# Designing a minibinder against RsbW

The target is RsbW, a serine/threonine-protein kinase from Eubacteriales. Its binding site is mostly helical and mixes hydrophobic side chains with charged ones, mainly acidic.

Target sequence: MSEVIKMQFPAKREYIKAIRLAVSGIACNIDYNIDEIEDLKACVAEACILFLCRQASDGLEITLGCDDAIRVSVRGTGNMKMCEECTDCTGFSEEISRLMIESLSDDADFHEENGVLQEVTFSKKPMVQ

The 63-residue starting binder: HKKMSKEELVKELFEQLKKNPFRAFAKDYIFALARLFRKYFKDEKEQQEVDELFAPLLKRAKQ

Computed backbone of the complex, before any changes:
């Protein structure tokens, strides 16, 4: 049986810790090791940042599909502004954020329409399986 | 901003962390960053540099 959990947050850096904790808490129900959970937490945080900086959204929608593994979707919601400079982001550059998601997950997709990022999805397969 | 290769990006990130290893996000990502660098840095000297950077960070994260 697969379950879907949806979370909606304001698109603000201050909520990233709460989002990471939610993902960690949900991932504990699946047989991930500690490194895999840390990778998932890093990936979701970096995915959220992609909608806070150059593409500044009003909100963040995080969707978790839970079965044998966790599949994560992050989307910007509401109005979106394209920013030349990232003023609210103290993390990594967009290129590094994408690198981290691609490197630390098993399957990452950056869905863009007309050069505008619409959705980031990724998953991680538990090694125990 | 010109597109960089993955190896160039990893090197740039590593140099940033060497200059300021306690950046706001580094503490939250210690394990993930160590795993990332070990994927891209293959020779013994590079591996030792990763170990030296992360040893004190990992010690503090456990406290």
């Amino acid at each position: 049986m697969s379950e879907v959990i949806k979370m909606q947050f304001p698109a603000k850096r201050e909520y990233i810790k709460a989002i990471r904790l939610a993902v960690s808490g949900i991932a504990c129900n699946i047989d991930y090791n500690i490194d895999e959970i840390e990778d998932l937490k890093a990936c979701v945080a970096e995915a959220c940042i992609l909608f806070l900086c150059r593409q500044a959204s009003d909100g963040l929608e995080i969707t978790l599909g839970c079965d044998d593994a966790i599949r994560v979707s992050v989307r910007g919601t509401g109005n979106m502004k394209m920013c030349e400079e990232c003023t609210d982001c103290t993390g990594f550059s967009e290129e590094i954020s994408r690198l981290m998601i691609e490197s630390l997950s098993d399957d990452a997709d950056f869905h863009e329409e007309n050069g505008v990022l619409q959705e980031v999805t990724f998953s991680k397969k538990p090694m125990v399986q | 901003h010109k597109k960089m290769s993955k190896e160039e990006l990893v090197k740039e990130l590593f140099e940033q962390l060497k200059k300021n290893p306690f950046r706001a996000f580094a503490k939250d990502y210690i394990f993930a960053l160590a795993r990332l660098f070990r994927k891209y840095f293959k020779d013994e000297k590079e591996q030792q540099e990763v170990d030296e950077l992360f040893a004190p960070l990992l010690k503090r994260a456990k406290q």

The binder meets the site with two helices and the loop between them. All structures and changes in binding here come from prediction, not measurement. Residues belong to the binder unless marked as the target's.

## Helices 1 and 2

Q: What happens to binding when the binder carries arginine in place of Glu12 and leucine in place of Gln16?

A: Predicted binding improves. Neither original helix 1 residue holds a steady contact. Arg12 forms a salt bridge with target Glu95 and rests on target Leu99, while Leu16 lies against target Glu95 and Ile96. Both charge pairing and hydrophobic burial may help, though the pose also shifts. This becomes the best design so far, and each new design builds on whichever holds that place.

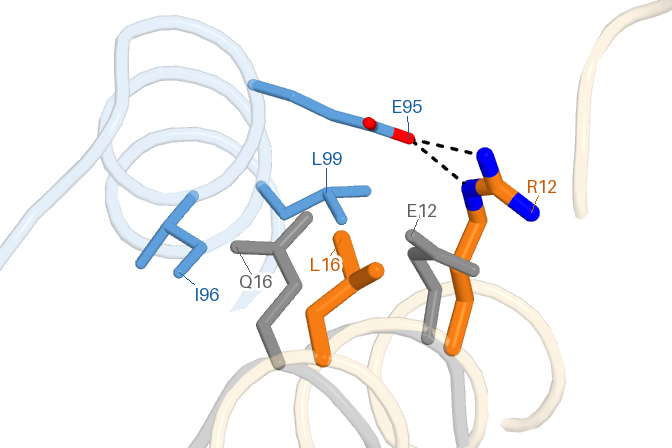
Arg12 and Leu16 (orange) replace the old side chains (gray, overlaid on the new pose) near target Glu95, Ile96 and Leu99 (blue). Dashes in these pictures mark polar contacts in a single prediction; the text counts only contacts that most of the models share.

Q: Estimate whether isoleucine in place of Leu16, glutamate in place of Leu33 and lysine in place of Leu36 improve, impair or maintain binding.

A: They are expected to impair it severely, and no reliable pose emerges. Leu16 had touched target Glu95 and Ile96, Leu33 target Met100, and Leu36 target Ser103 and Leu104. Burying two charges against a largely nonpolar surface is a plausible cause.

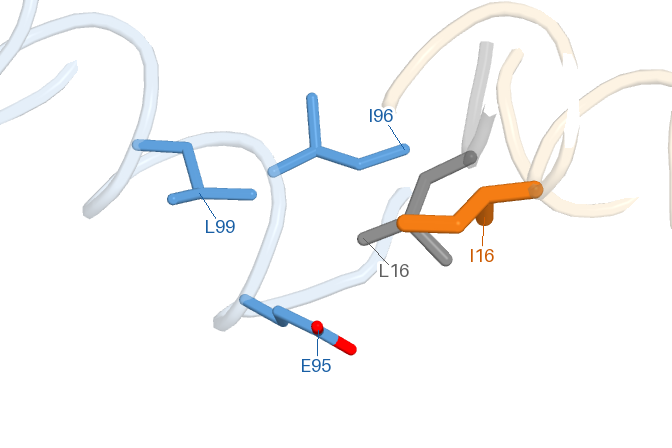
Isoleucine in place of Leu16, with target Glu95, Ile96 and Leu99.

Q: What do valine in place of Leu13 and alanine in place of Asp28 do to affinity?

A: They sharply lower predicted affinity and leave the binder's placement uncertain. Leu13 had reached target Ile96, Leu99 and Met100, and Asp28 target Arg20. The shorter side chains may fail to reach those partners.

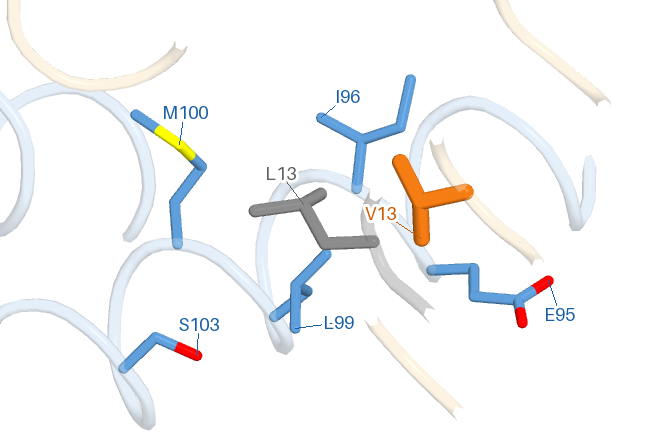
Valine in place of Leu13, with target Ile96, Leu99 and Met100.

Q: What happens to binding with phenylalanine in place of Leu33 and methionine in place of Arg35?

A: Modelled binding deteriorates, with no dependable pose. Methionine cannot reproduce the salt bridges from Arg35 to target Asp35 and Asp39, and phenylalanine may crowd target Met100, where Leu33 had rested. Either could be responsible.

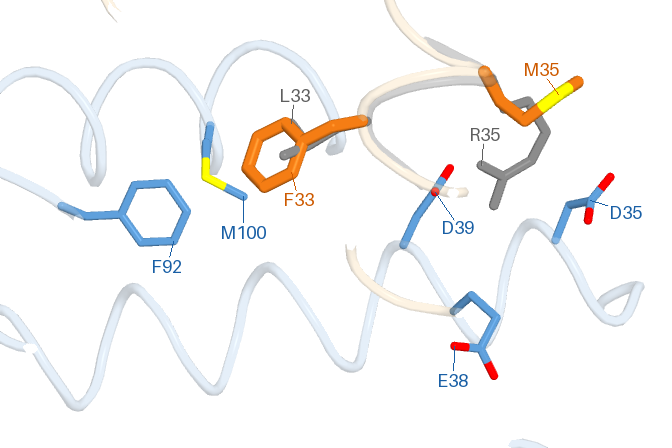
Phe33 and Met35, overlaid on the earlier pose, with target Asp35, Asp39 and Met100.

Q: Estimate whether lysine in place of Leu9 improves, impairs or maintains binding.

A: It is expected to improve binding, and the swap is kept. Like leucine, lysine lies against target Leu99 and Glu102. Its carbon chain presumably preserves packing while its charge suits the nearby glutamate. Elsewhere, Asn20 gains contact with target Ile96, and Lys6 loses a hydrogen bond to the backbone of target Glu102.

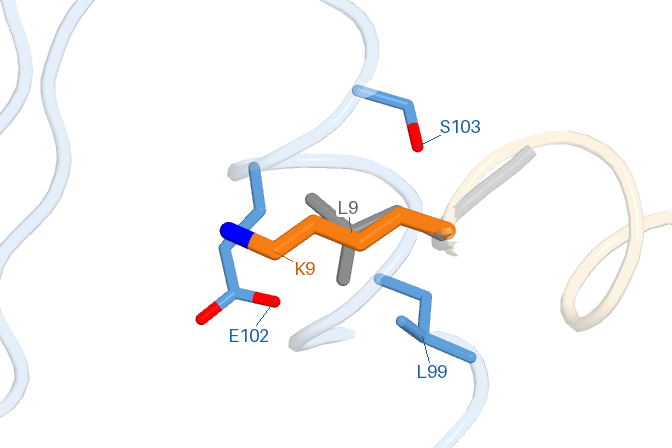
Lysine in place of Leu9, with target Leu99, Glu102 and Ser103.

## The loop and helix 1

Q: What do methionine in place of Lys6 and tryptophan in place of Phe25 do to affinity?

A: Nothing meaningful; predicted affinity holds steady. Met6 still touches target Ser103, and trades a hydrogen bond to the backbone of target Ser105 for contact with target Glu102. Trp25 gives up Phe25's contact with target Ile49. Neither swap is kept.

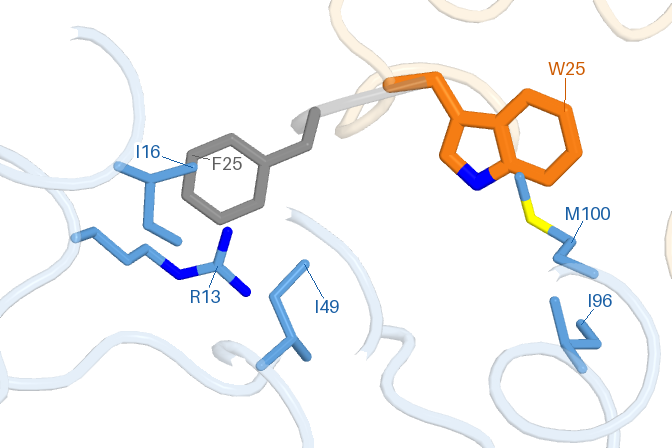
Tryptophan in place of Phe25, with target Ile16, Ile49 and Ile96.

Q: What happens to binding with glutamate in place of Asp28?

A: Computed binding stays level. Either acid forms a salt bridge with target Arg20, so the extra length seems to matter little. Asn20 slips off target Ile96, and the best design so far stands.

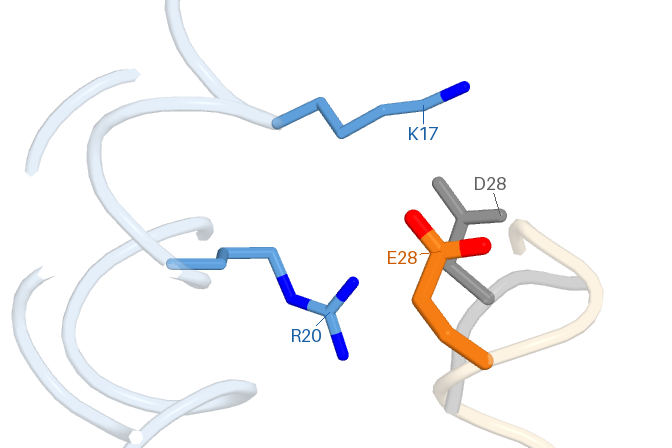
Glutamate in place of Asp28, with target Lys17 and Arg20.

Q: Estimate how phenylalanine in place of both Leu13 and Leu16 affects binding.

A: It is expected to impair binding greatly. Between them, the leucines had covered target Glu95, Ile96, Leu99 and Met100. The new design finds no convincing pose, perhaps because the rings are too bulky to fit between the helices.

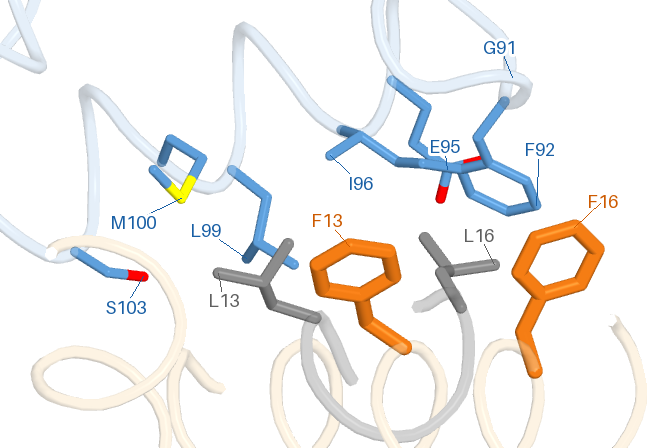
Phenylalanines in place of Leu13 and Leu16, with target Glu95, Ile96, Leu99 and Met100.

Q: What do histidine in place of Lys9 and glutamine in place of Asn20 do to affinity?

A: They lower predicted affinity. His9 still meets target Leu99 and Glu102, and Gln20 still meets target Ile96, though Leu13 no longer does. Mostly neutral histidine may complement target Glu102 less well than lysine.

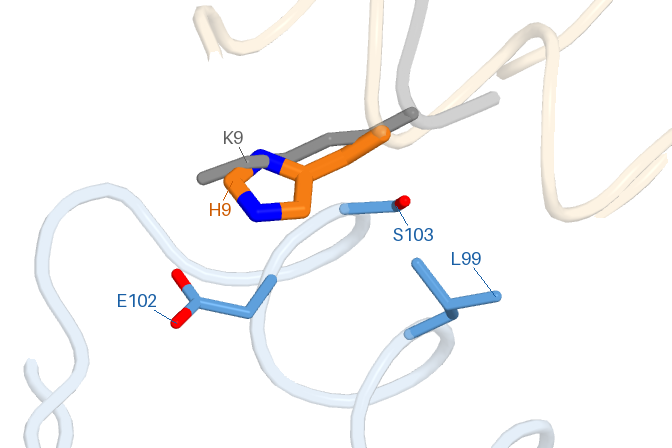
Histidine in place of Lys9, with target Leu99, Glu102 and Ser103.

Q: What happens to binding with leucine in place of Phe25?

A: Predicted binding stays level, and Phe25 remains. As with tryptophan, the contact with target Ile49 disappears at no evident cost, suggesting that it contributes little.

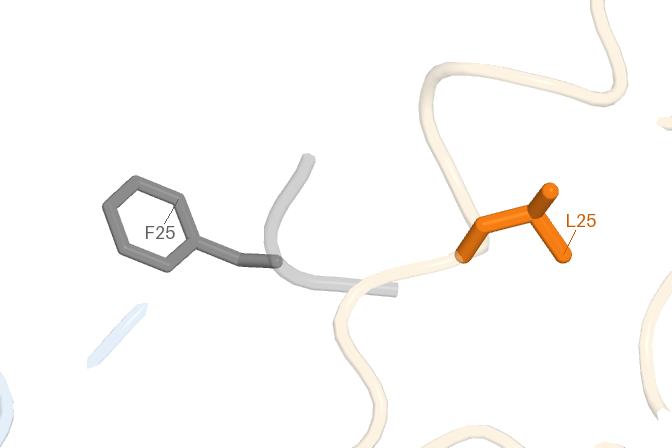
Leucine in place of Phe25, with the old binder overlaid on the new pose.

Q: Estimate the effect of leucine in place of Lys9, isoleucine in place of Arg12 and methionine in place of Ala24.

A: They are expected to impair binding. Leu9 only grazes target Leu99, Glu102 and Ser103. Ile12 stays on target Leu99 but loses the salt bridge to target Glu95, while position 24 has no steady partner before or after. Removing two positive charges beside target glutamates probably explains the decline.

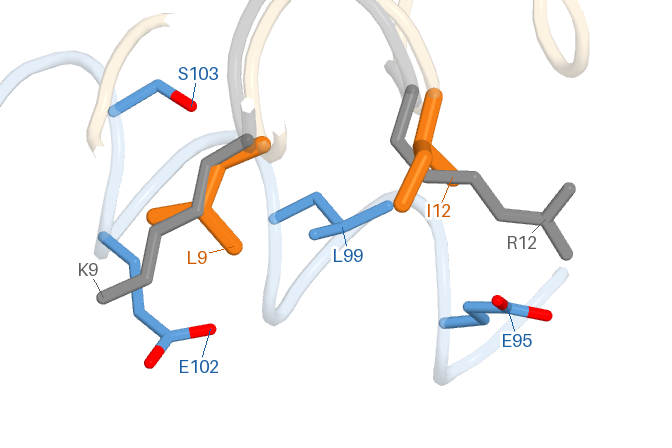
Leu9 and Ile12 replacing Lys9 and Arg12, with target Glu95, Leu99 and Glu102.

Q: What does arginine in place of Ala24 do to affinity?

A: Modelled affinity holds steady, and the swap is dropped. Alanine has no lasting contact, and arginine merely brushes target Asp88, apparently too lightly to matter.

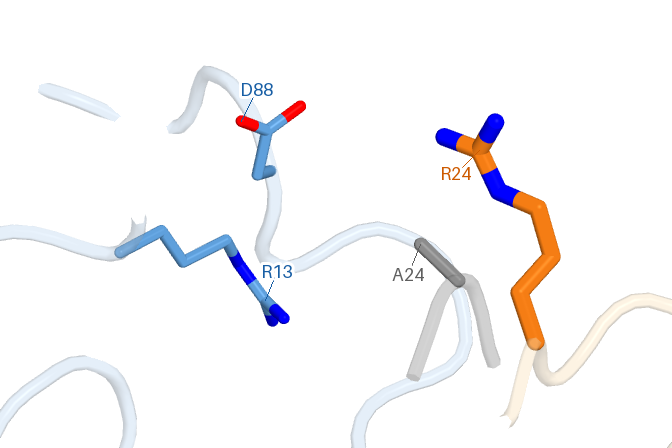
Arginine in place of Ala24, with target Arg13 and Asp88.

## The helical faces and their surroundings

Q: What happens to binding with glutamate in place of Leu16, glutamine in place of Leu17 and phenylalanine in place of Leu33?

A: Predicted binding deteriorates sharply, and the pose is unresolved. Leu16 and Leu17 had both covered target Ile96, a job polar side chains do poorly. Glu16 may also repel target Glu95, and Phe33 may again fit badly against target Met100.

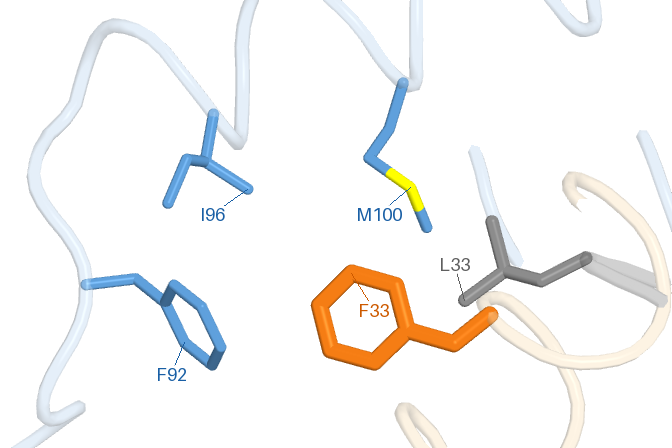
Phenylalanine in place of Leu33, with target Phe92, Ile96 and Met100.

Q: Estimate whether phenylalanine in place of Leu13, alone, improves, impairs or maintains binding.

A: It is expected to impair binding severely. This swap is enough by itself to leave no trustworthy pose. Together with the valine design, it suggests that the space among target Ile96, Leu99 and Met100 calls for leucine's size and shape as well as its hydrophobicity.

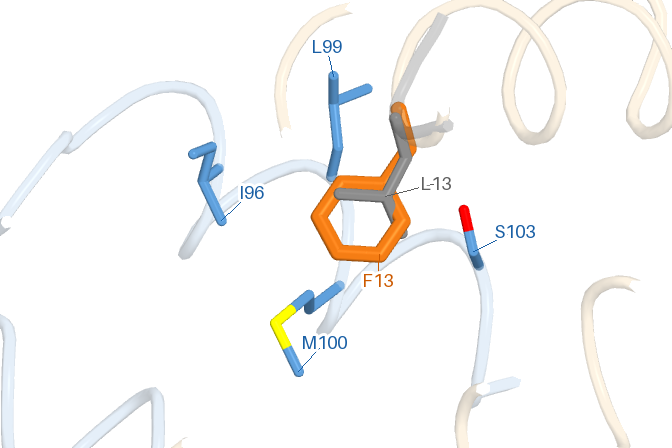
Phenylalanine in place of Leu13, overlaid on the earlier pose, with target Ile96, Leu99 and Met100.

Q: What does phenylalanine in place of Ala24 do to affinity?

A: Nothing meaningful, by prediction. Like alanine, the ring finds no steady partner. Salt bridges appear from Asp28 to target Lys41 and from Arg35 to target Glu38, without apparent benefit. Ala24 stays.

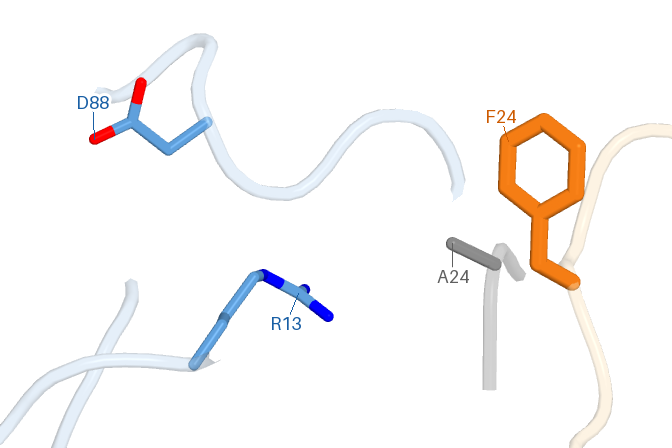
Phenylalanine in place of Ala24, with target Arg13 and Asp88.

Q: What happens to binding with lysine in place of both Leu16 and Arg35?

A: Computed binding deteriorates greatly, and the binder cannot be placed reliably. Lys16 puts a charge where leucine had covered target Ile96. Lys35 remains positive but lacks arginine's broad guanidinium group, which may be needed to span target Asp35 and Asp39. The two effects cannot be separated.

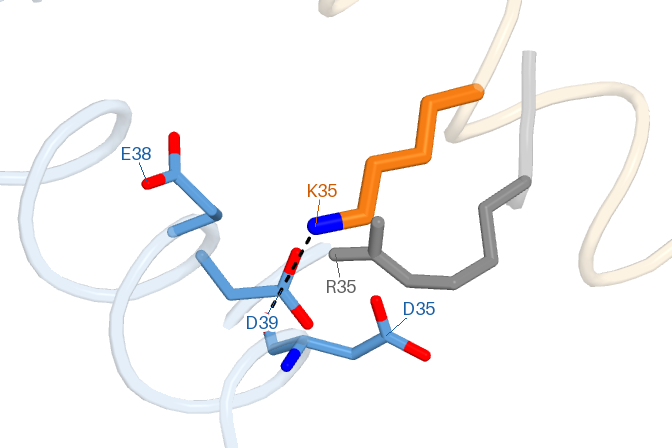
Lysine in place of Arg35, with target Asp35, Glu38 and Asp39.

## The loop and the interface rim

Q: Estimate the effect of glutamine in place of Asn20, asparagine in place of Arg23 and glutamate in place of Asp28.

A: They are expected to improve binding, and all three are kept. Asn23 gives up arginine's contacts with target Glu46, Gly91 and Ser97, Glu28 touches target Arg20 without the earlier salt bridge, and Tyr29 leaves target Ala42 and Glu46. In exchange, Leu17, Gln20, Ala24 and Phe25 all gain contact with target Phe92. Burying that ring may outweigh the losses, though no single swap can take the credit.

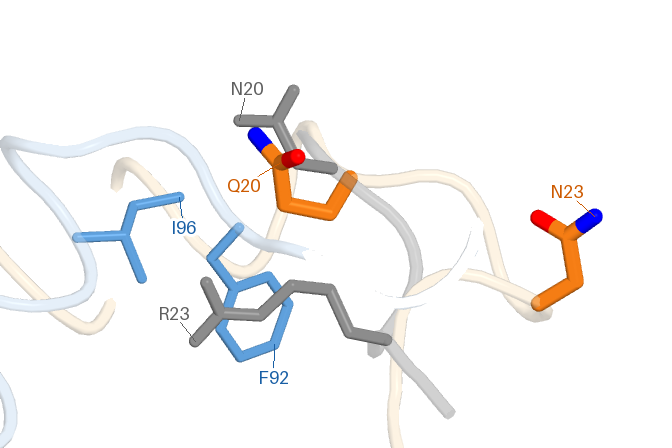
Gln20 and Asn23 replacing Asn20 and Arg23, with the old binder overlaid, near target Phe92 and Ile96.

Q: What do serine in place of His1 and tyrosine in place of Arg12 do to affinity?

A: They raise predicted affinity, and both are carried forward. Tyr12 replaces the salt bridge to target Glu95 with a hydrogen bond and lies against both that residue and target Leu99. Lys6 gains a hydrogen bond to the backbone of target Ser103, while Leu13 leaves target Ile96. Position 1 has no steady contact either way, so tyrosine is the likelier cause, though it is not tested alone.

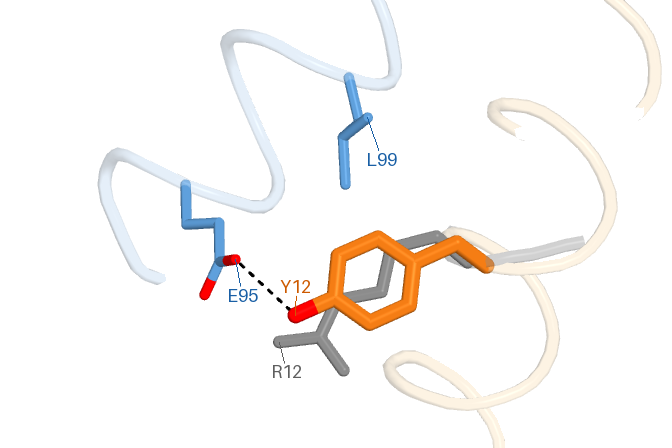
Tyrosine in place of Arg12, with target Glu95 and Leu99.

Q: What happens to binding with methionine in place of Lys18, arginine in place of Asn23 and asparagine in place of Phe31?

A: Predicted binding deteriorates sharply, and the swaps are discarded. None of the old residues holds a steady contact, and of the new ones only Asn31 skims the target, at Glu38. Ala24 leaves target Phe92 and Lys6 loses its hydrogen bond to target Ser103, but other contacts form, including a salt bridge from Glu28 to target Arg20. The contacts do not explain so large a drop.

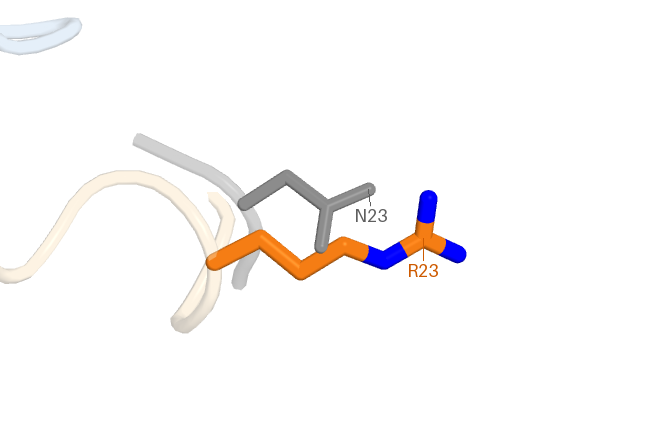
Arginine in place of Asn23.

## The whole interface

The best design overall carries Ser1, Lys9, Tyr12, Leu16, Gln20, Asn23 and Glu28. Its interface is modelled with confidence, and it is predicted to bind far better than the starting binder.

Final sequence: SKKMSKEEKVKYLFELLKKQPFNAFAKEYIFALARLFRKYFKDEKEQQEVDELFAPLLKRAKQ

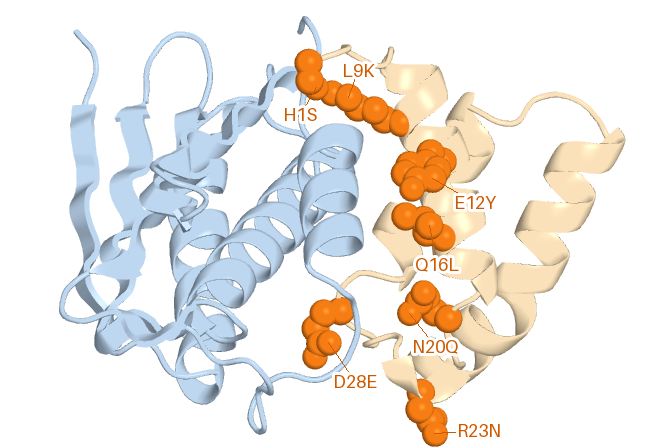
The final complex, with the target pale blue, the binder pale orange and the changed side chains as orange spheres.

The predictions favor a core of leucines at binder positions 13, 16, 17, 33 and 36, covering target Phe92, Ile96, Leu99, Met100 and Leu104. They also favor a loop that gathers Gln20, Ala24, Phe25 and Tyr29 around target Phe92, although positions 24 and 25 tolerate swaps before that arrangement forms.

At the rim, they favor side chains that combine packing with a polar interaction: Lys9 beside target Glu102, Tyr12 beside target Glu95, and Arg35 across target Asp35 and Asp39.

The clearest thing to avoid is phenylalanine at position 13. Designs with several swaps also argue, less directly, against shrinking Leu13, putting charged, polar or aromatic residues in place of the core leucines, and replacing Arg35.